Nanobody design against a DUF1488 protein

The target was a DUF1488 domain-containing protein from the Rhizobium/Agrobacterium group, possibly a single domain of it. Its site combined a helical surface with an adjoining loop.

Target sequence: MALSFPNSSRSYDETHSRIRFLGYDGMFEVRFYVPAEVLTAGLSHWTASESDYLASFDALRSKILDAAKSAYKSRPNRSITLALEHFK

Starting nanobody: QVQLVESGGGLVQAGASLRLSCAASGSIDTGLLYAMGWYRQAPGKQRELVAAISSGSGSTNYADSVKGRFTISRDRAKNMVYLQMNSLKPEDTAVYYCNFRQFLLDRSTQSWGQGTQVTVSS

Structure prediction before any mutation:
Amino acid sequence: MALSFPNSSRSYDETHSRIRFLGYDGMFEVRFYVPAEVLTAGLSHWTASESDYLASFDALRSKILDAAKSAYKSRPNRSITLALEHFK
Amino acid sequence: QVQLVESGGGLVQAGASLRLSCAASGSIDTGLLYAMGWYRQAPGKQRELVAAISSGSGSTNYADSVKGRFTISRDRAKNMVYLQMNSLKPEDTAVYYCNFRQFLLDRSTQSWGQGTQVTVSS
């Protein structure tokens, strides 16, 4: 039972200010979200552009995917929003 | 390690302008999101964000109290950040600190300058 990330696709959802990416548990698609404020370490007064958020995701991808695997293992769900506690 | 050196503070009268400069040196991981900017601290108050500019796109963030009066800008080639302060008011009196911040999800790392005094007399 291993969550996998077969490609590096991700997208920014401006309406909800979050990045979406997909993982797979076998055939099952699992949706993951990283809120923009997580990419700025929870500093709510801090904003950046979509391109800045996507670049930050790409630079920190391995840490984000590790957190996604841990979050899924501890509380399996088809949709998971990562928060700061998932990176501690 | 990033070192920051400020300049440009001083004593001015209300309504005047000042321009602060901050030079950054040392190792900057340009692959990670970072921001440079200015915080200020008046006696007896907490240090507050004044203005910041992000790596990459150059997105800016301003405190409400300075919008329309202060402008942050950068010179990427020189690793310099500038704060143009117009229409200064006595309530702008504070020590202004240059700040470098890099975002690492669970935390941010920060570097601070030594601070430069800005005093605005009425």
């Amino acid at each position: 039972m291993a969550l996998s990330f077969p490609n590096s696709s991700r997208s920014y959802d401006e309406t909800h200010s979050r990045i979406r990416f997909l993982g797979y548990d076998g055939m099952f698609e699992v949706r993951f979200y990283v809120p923009a404020e997580v990419l700025t370490a929870g500093l709510s007064h801090w904003t950046a552009s979509e391109s800045d958020y996507l670049a930050s995701f790409d630079a920190l991808r391995s840490k984000i995917l590790d957190a996604a695997k841990s979050a899924y293992k501890s509380r399996p769900n088809r949709s998971i929003t990562l928060a700061l506690e998932h990176f501690k | 390690q990033v070192q920051l050196v400020e300049s440009g503070g001083g004593l001015v009268q209300a309504g005047a302008s000042l321009r602060l400069s901050c030079a950054a040196s040392g190792s900057i991981d340009t692959g990670l999101l970072y921001a440079m900017g200015w915080y200020r601290q008046a006696p007896g108050k907490q240090r507050e964000l004044v203005a910041a500019i992000s790596s990459g796109s150059g997105s800016t963030n301003y405190a409400d109290s300075v919008k329309g009066r202060f402008t942050i800008s950068r010179d990427r080639a020189k690793n310099m950040v500038y704060l143009q302060m117009n229409s200064l008011k006595p309530e702008d009196t504070a020590v202004y600190y240059c700040n470098f911040r890099q975002f690492l999800l669970d935390r941010s790392t920060q570097s601070w300058g030594q601070g430069t005094q800005v005093t605005v007399s009425s």

Numbering runs sequentially along each chain, without an antibody scheme. The target offered Leu43 and Trp46 in the loop, a polar patch at Ser49 and Asp52, and a largely hydrophobic patch around Leu60, Lys63, Ile64 and Phe87. The nanobody reached the site with all three binding loops, CDR1, CDR2 and CDR3.

All structures and outcomes were computed rather than measured, with each effect judged by comparing predicted interfaces. Every trial made two swaps in the parent, meaning the best binder so far.

1. The variant with Leu33 to Gln in CDR1 and Ser54 to Arg in CDR2 was predicted to be a far weaker binder than the parent. Both original residues met the target's Asp52, leucine by packing and serine by a hydrogen bond. Arginine can pair with aspartate, but it needs much more room than serine. The variant could not be placed reliably, so its contacts were unknown.

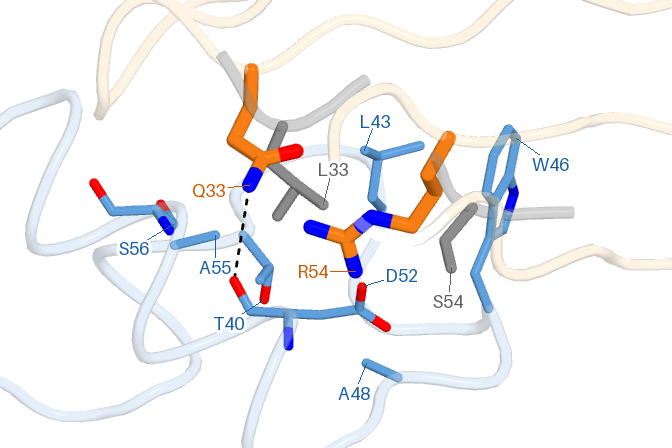
Leu33 to Gln and Ser54 to Arg near target Trp46, Asp52 and Ser56, with old side chains gray, new ones orange and target residues blue. In every panel, a dashed line is a polar contact in that particular model; the text counts only contacts that most of the models share.

2. Upon swapping Asn61 to Ser in CDR2 and Phe103 to Leu in CDR3, the complex was predicted to form far less readily. Both original residues lay against the target's Trp46, while Asn61 also hydrogen-bonded to its Thr47 and Phe103 touched its Thr40. No dependable pose emerged. Two smaller side chains may have held this loop too loosely.

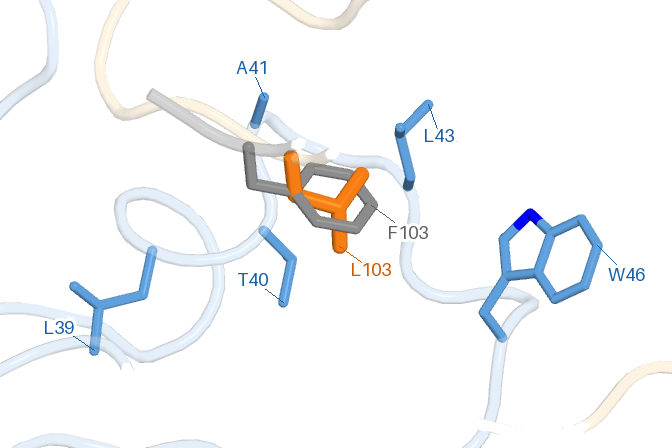
Phe103 to Leu beside target Thr40, Leu43 and Trp46.

3. With Ala35 to Ser in CDR1 and Leu104 to Arg in CDR3, the design ranked below the parent in predicted binding. Serine kept alanine's contact with the target's Trp46. Leu104 had lacked a steady partner, and arginine only grazed the target's Val38 and Ala41. The swaps thus added little, while the binder's Ser59 lost its hold on target Ala48 and Ser49.

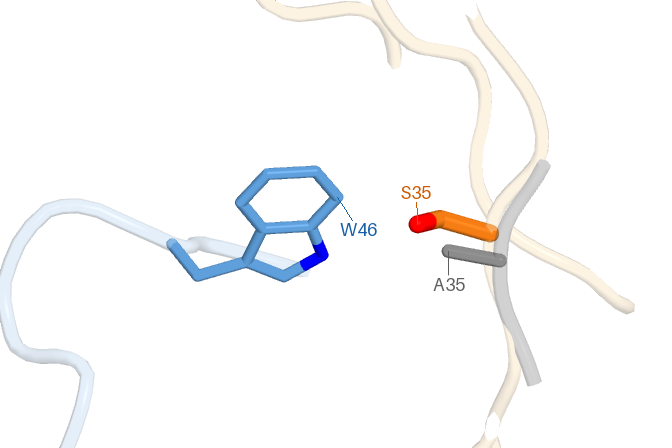
Ala35 to Ser beside target Trp46.

4. The variant with Leu33 to Gln and, in CDR3, Arg107 to Trp was modelled as a much weaker binder than the parent. Leu33 had rested on the target's Asp52, whereas Arg107 scarcely reached its Ala41. Gln33 again came without a trustworthy pose, which cast suspicion on it, although it was never tested alone.

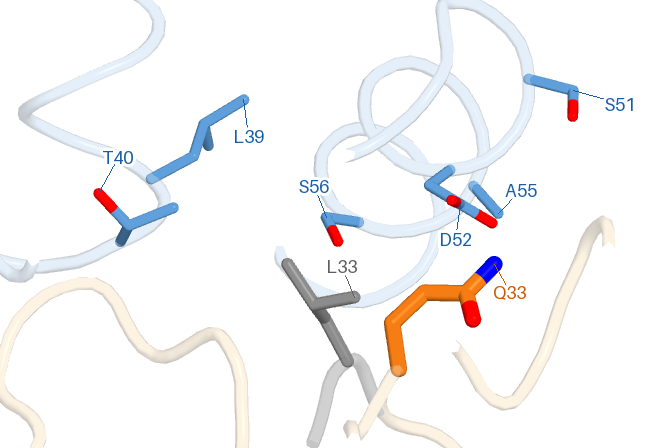
Leu33 to Gln near target Asp52, Ala55 and Ser56.

5. Upon swapping Ser55 to Asp in CDR2 and Phe103 to Leu, the complex was expected to form much less readily. Its geometry was uncertain. Ser55 had lightly touched the target's Asp52, so an aspartate could have brought like charges together. Leucine also removed the ring that had lain against the target's Thr40 and Trp46.

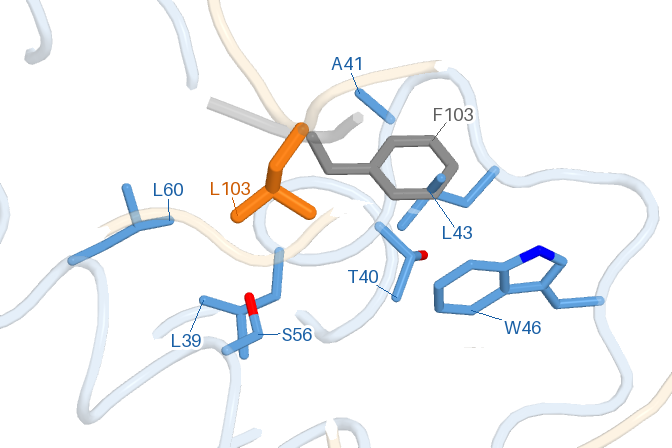
Phe103 to Leu with target Thr40, Trp46 and Leu60.

6. With Ser57 to Arg in CDR2 and Phe103 to Tyr, the design ranked far below the parent in predicted binding. Ser57 had hydrogen-bonded to the target's Ser49 and Asp52, a short-range job for which arginine was probably too long. Tyrosine added a hydroxyl to the ring that had met target Thr40 and Trp46. No reliable structure showed where either new side chain went.

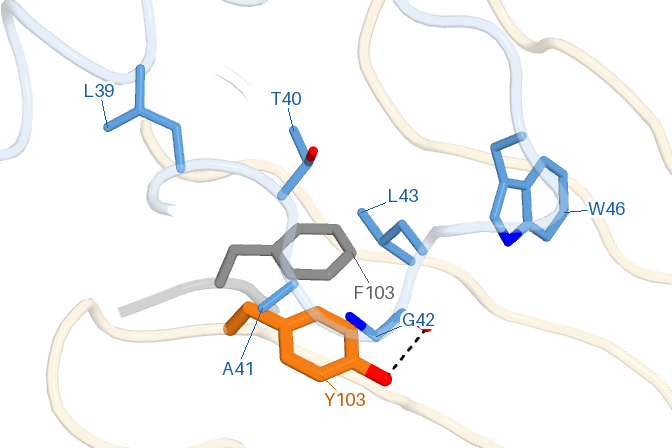
Phe103 to Tyr near target Thr40, Ala41 and Trp46.

7. The variant with Gly31 to Val and Ala35 to Phe, both in CDR1, was predicted to be a stronger binder than the parent. Glycine had hardly reached the target's Ala59, and valine packed against it. Phenylalanine kept alanine's contact with target Trp46 and extended to Ala48. Both plausibly buried more nonpolar surface, and they were carried forward together in the new parent.

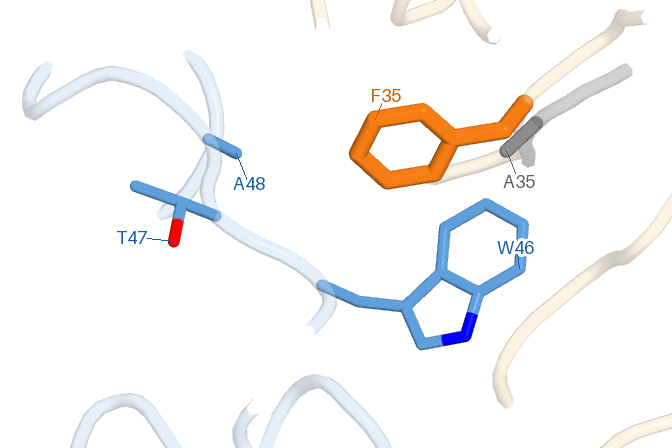
Ala35 to Phe beside target Trp46, Thr47 and Ala48.

8. Upon swapping Ser57 to Thr and, in CDR3, Arg101 to Tyr, the complex was predicted to form less readily. Threonine preserved the hydrogen bonds to target Ser49 and Asp52, and tyrosine lay on target Leu43 and Trp46 as arginine had. Elsewhere, hydrogen bonds to the target's His45 appeared, but the binder's Val31, Asn61 and Phe103 each lost a contact. This mixed exchange did not clearly explain the decline.

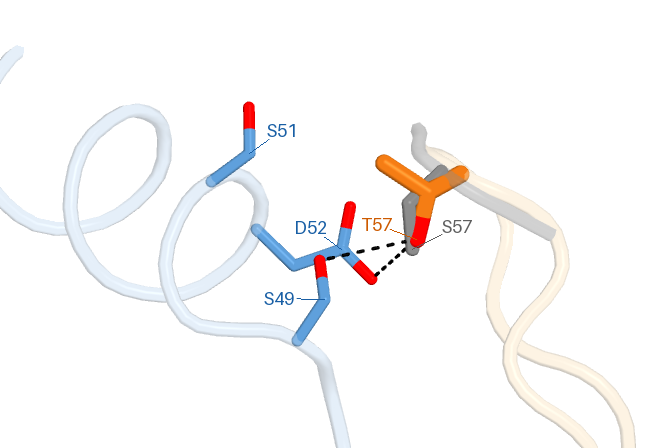
Ser57 to Thr with target Ser49, Ser51 and Asp52.

9. With Arg101 to Lys and Phe103 to Leu, the design fell far below the parent in computed binding. Lysine retained the target's Leu43, and leucine met its Leu39, Thr40 and Ala41, but neither kept the original contact with its Trp46. The flat guanidinium and phenyl groups may have suited that broad indole ring better.

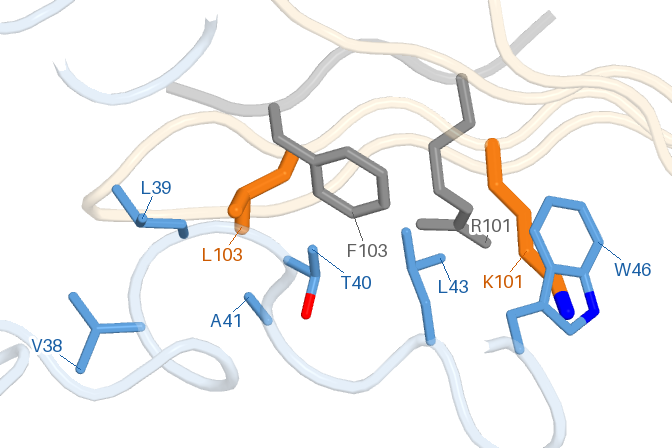
Arg101 to Lys and Phe103 to Leu near target Thr40, Leu43 and Trp46.

10. The variant with Ser57 to Thr and Phe103 to Tyr was predicted to bind far more weakly than the parent. Threonine again kept serine's hydrogen bonds. Tyrosine stayed on the target's Thr40 but exchanged its Trp46 for Ala41. Trial 8 shared Thr57 and suffered less, which suggested that even one added hydroxyl at position 103 was costly.

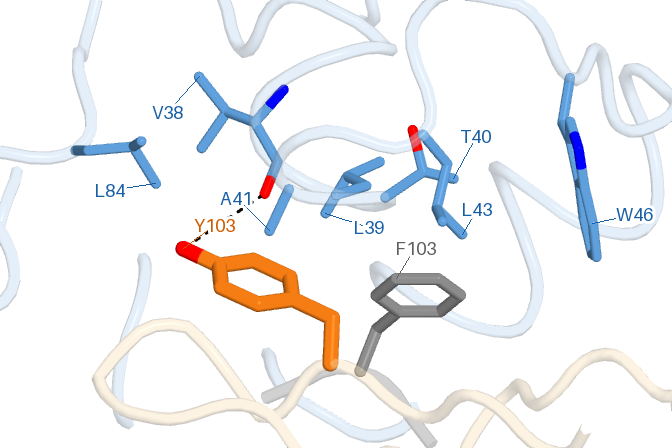
Phe103 to Tyr among target Thr40, Ala41, Trp46 and Leu84.

11. Upon swapping Gly56 to Phe in CDR2 and Leu104 to Glu, the complex was predicted to form more readily. Glycine had only brushed the target's Asp52, whereas phenylalanine packed against its Asp52 and Ala55 and made a backbone hydrogen bond to the aspartate. Glutamate turned leucine's marginal touch on target Leu60 into steady packing and formed a salt bridge with target Lys63. Either swap could have driven the gain, and both entered the new parent.

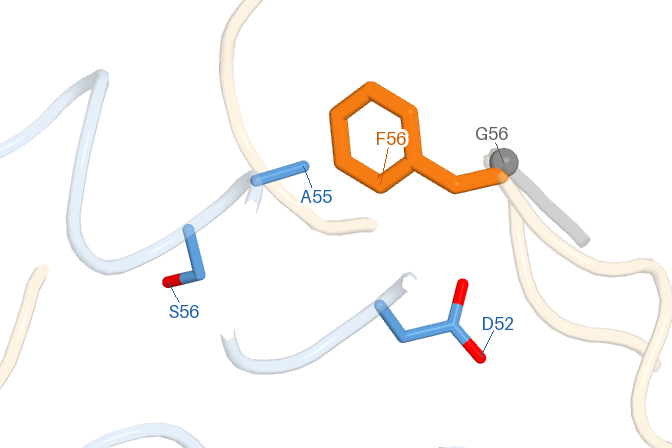
Gly56 to Phe beside target Asp52, Ala55 and Ser56.

12. With Leu32 to Ser and Phe35 to Gln, both in CDR1, the design ranked far below the parent in modelled binding. Leu32 had packed against the target's Leu60, while serine merely skimmed its Ala59. Glutamine still reached target Trp46, but without an aromatic face. Polar side chains probably covered these nonpolar surfaces poorly.

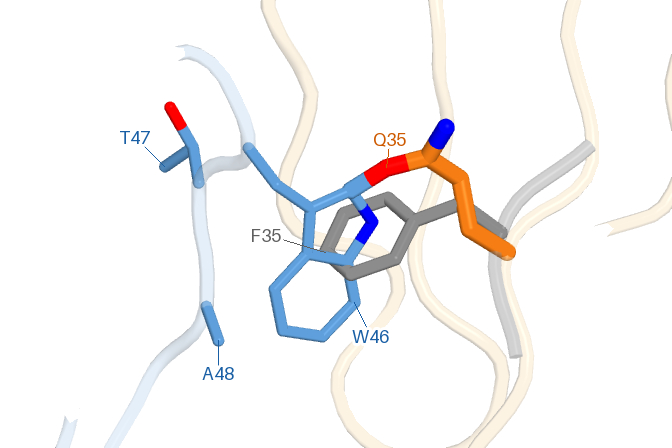
Phe35 to Gln near target Trp46, Thr47 and Ala48.

13. The variant with Phe35 to Ile and Phe103 to Leu was expected to be a much weaker binder than the parent. Both rings had contacted the target's Trp46, and without them no convincing pose was found. Since the replacements were also hydrophobic, size or shape seemed to matter at one or both positions.

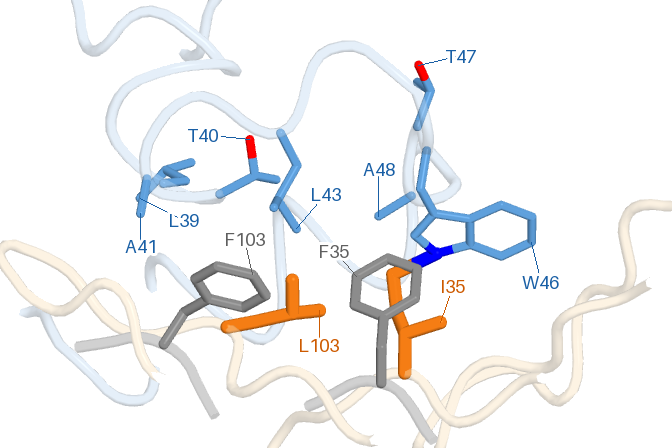
Phe35 to Ile and Phe103 to Leu with target Thr40, Trp46 and Ala48.

14. Upon swapping Ser55 to Tyr and, in CDR3, Leu105 to Glu, the complex was predicted to form far less readily. Ser55 had sat at the fringe near target Asp52, but Leu105 had nestled among target Leu60, Lys63, Ile64 and Phe87. Burying a carboxylate there would probably be costly despite the lysine, though the variant's placement was too uncertain to confirm this.

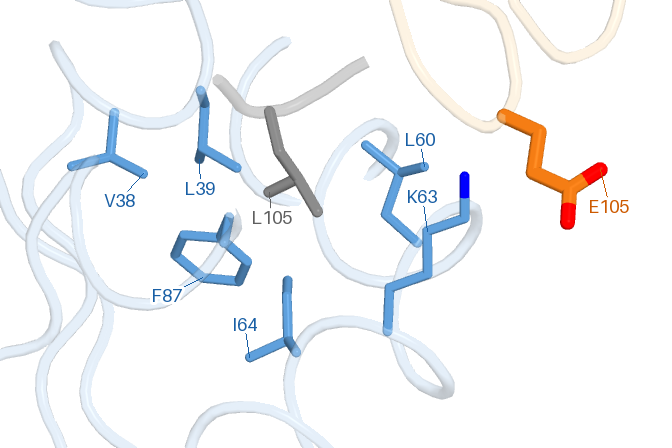
Leu105 to Glu, overlaid on the parent's pose, with target Leu60, Lys63, Ile64 and Phe87.

15. With Phe103 to Leu and Leu105 to Ile, the design ranked far behind the parent in predicted binding. Leu103 touched the target's Thr40 and Leu43 but gave up its Ala41 and Trp46. Ile105 kept target Leu60 and Phe87 and gained Val38, while losing Lys63, Ile64 and a backbone hydrogen bond with Ala41. Two conservative swaps had rearranged much of the CDR3 interface.

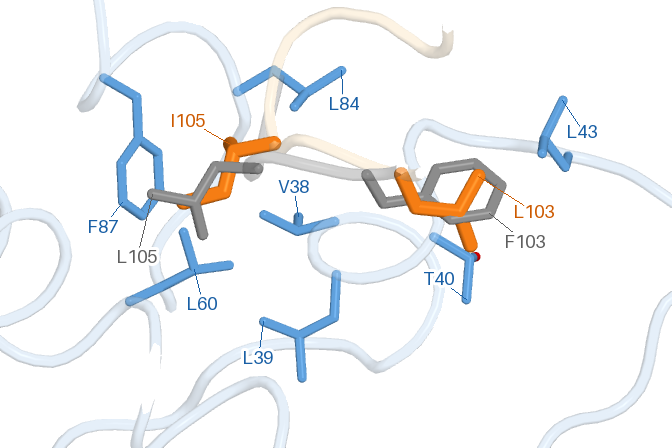
Phe103 to Leu and Leu105 to Ile near target Val38, Thr40, Leu60 and Phe87.

16. The variant with Phe35 to Tyr and Phe56 to Arg was computed to be a far weaker binder than the parent. Tyrosine stayed on the target's Trp46 and added a hydrogen bond to its Thr47 backbone. Arginine still touched target Ala55 and kept the backbone bond to Asp52, but no longer packed against that aspartate. The binder's Leu33 also left target Ser56. Lost packing may have outweighed the added bond.

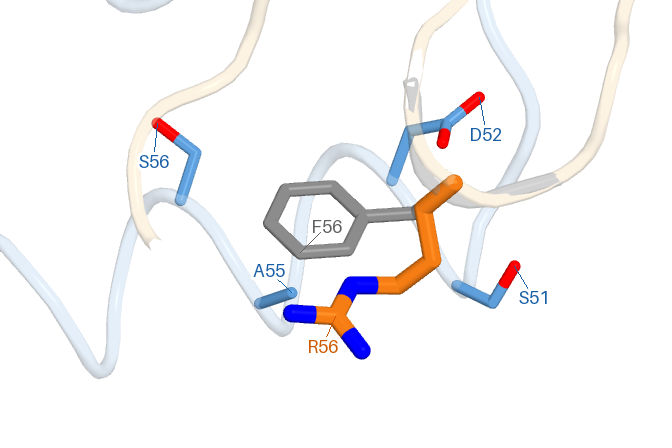
Phe56 to Arg beside target Asp52, Ala55 and Ser56.

17. Upon swapping Ser57 to Thr and Leu105 to Ile, the complex was expected to form less readily. Threonine maintained serine's hydrogen bonds. Isoleucine held the target's Leu60, Ile64 and Phe87 but lost its Lys63 and the backbone bond with Ala41, and the binder's Glu104 slipped off target Leu60. Branching next to the backbone may have fitted less well at position 105.

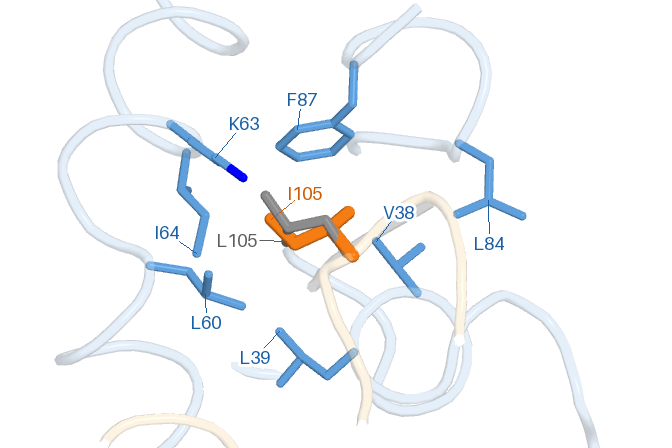
Leu105 to Ile among target Leu60, Lys63, Ile64 and Phe87.

18. With Phe35 to Trp and Ser57 to Asn, the design ranked far below the parent in computed binding. Phe35 had rested on the target's Trp46, and Ser57 had bonded to its Ser49 and Asp52. Both swaps kept the general chemistry but added bulk. Crowding was therefore plausible, but there was no credible pose in which to check it.

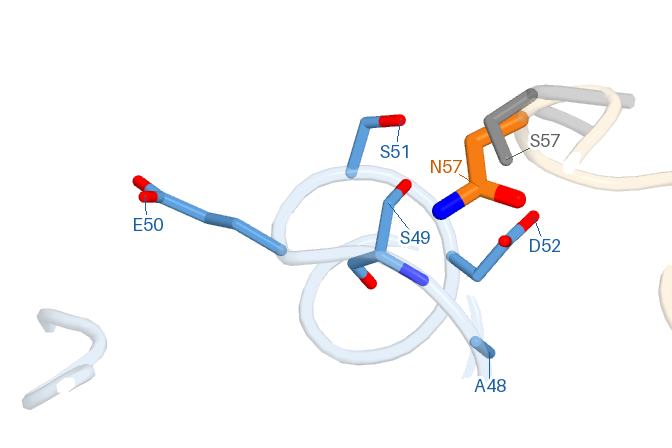
Ser57 to Asn, overlaid on the parent's pose, with target Ser49, Ser51 and Asp52.

19. The variant with Phe103 to Ser and Leu105 to Thr was predicted to be a much weaker binder than the parent. Serine kept only the target's Ala41, losing Thr40 and Trp46. Threonine reached target Val38 and Phe87 but left Leu60, Lys63 and Ile64. The nanobody shifted on the target, suggesting that these small polar residues could not anchor CDR3.

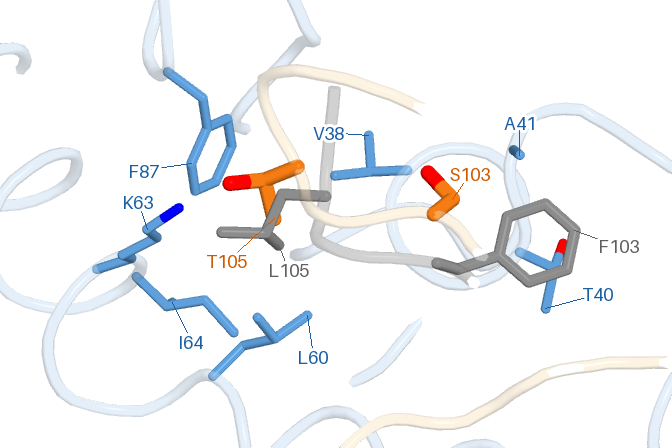
Phe103 to Ser and Leu105 to Thr near target Val38, Ala41, Leu60 and Phe87.

The best design came from trial 11 and carried Gly31 to Val, Ala35 to Phe, Gly56 to Phe and Leu104 to Glu. It ranked far above the starting nanobody in predicted binding, with moderate confidence in its modelled interface.

Final nanobody: QVQLVESGGGLVQAGASLRLSCAASGSIDTVLLYFMGWYRQAPGKQRELVAAISSFSGSTNYADSVKGRFTISRDRAKNMVYLQMNSLKPEDTAVYYCNFRQFELDRSTQSWGQGTQVTVSS

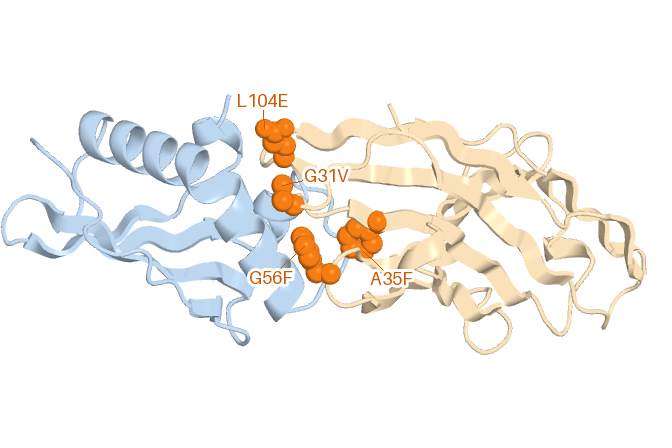
The final complex, with the target pale blue, the binder pale orange and side chains that differ from the start as orange spheres.

Against this target, the predictions favored surrounding its Trp46 with the binder's Phe35, Arg101 and Phe103. For the hydrophobic patch, they favored the binder's Leu32 and Leu105, with Glu104 alongside to meet target Lys63. Around target Asp52, they favored small hydrogen-bonding serines at binder positions 54 and 57, with packing from Leu33 and Phe56. Gains came where a side chain had been very small or only marginally engaged.

The predictions disfavored every variant that replaced Phe35 or Phe103, even with another aromatic residue. They also argued against polar residues at binder positions 32 and 33, extra bulk at 54 and 57, and polar or beta-branched residues at 105. Because all swaps came in pairs, these preferences for single positions remained inferences.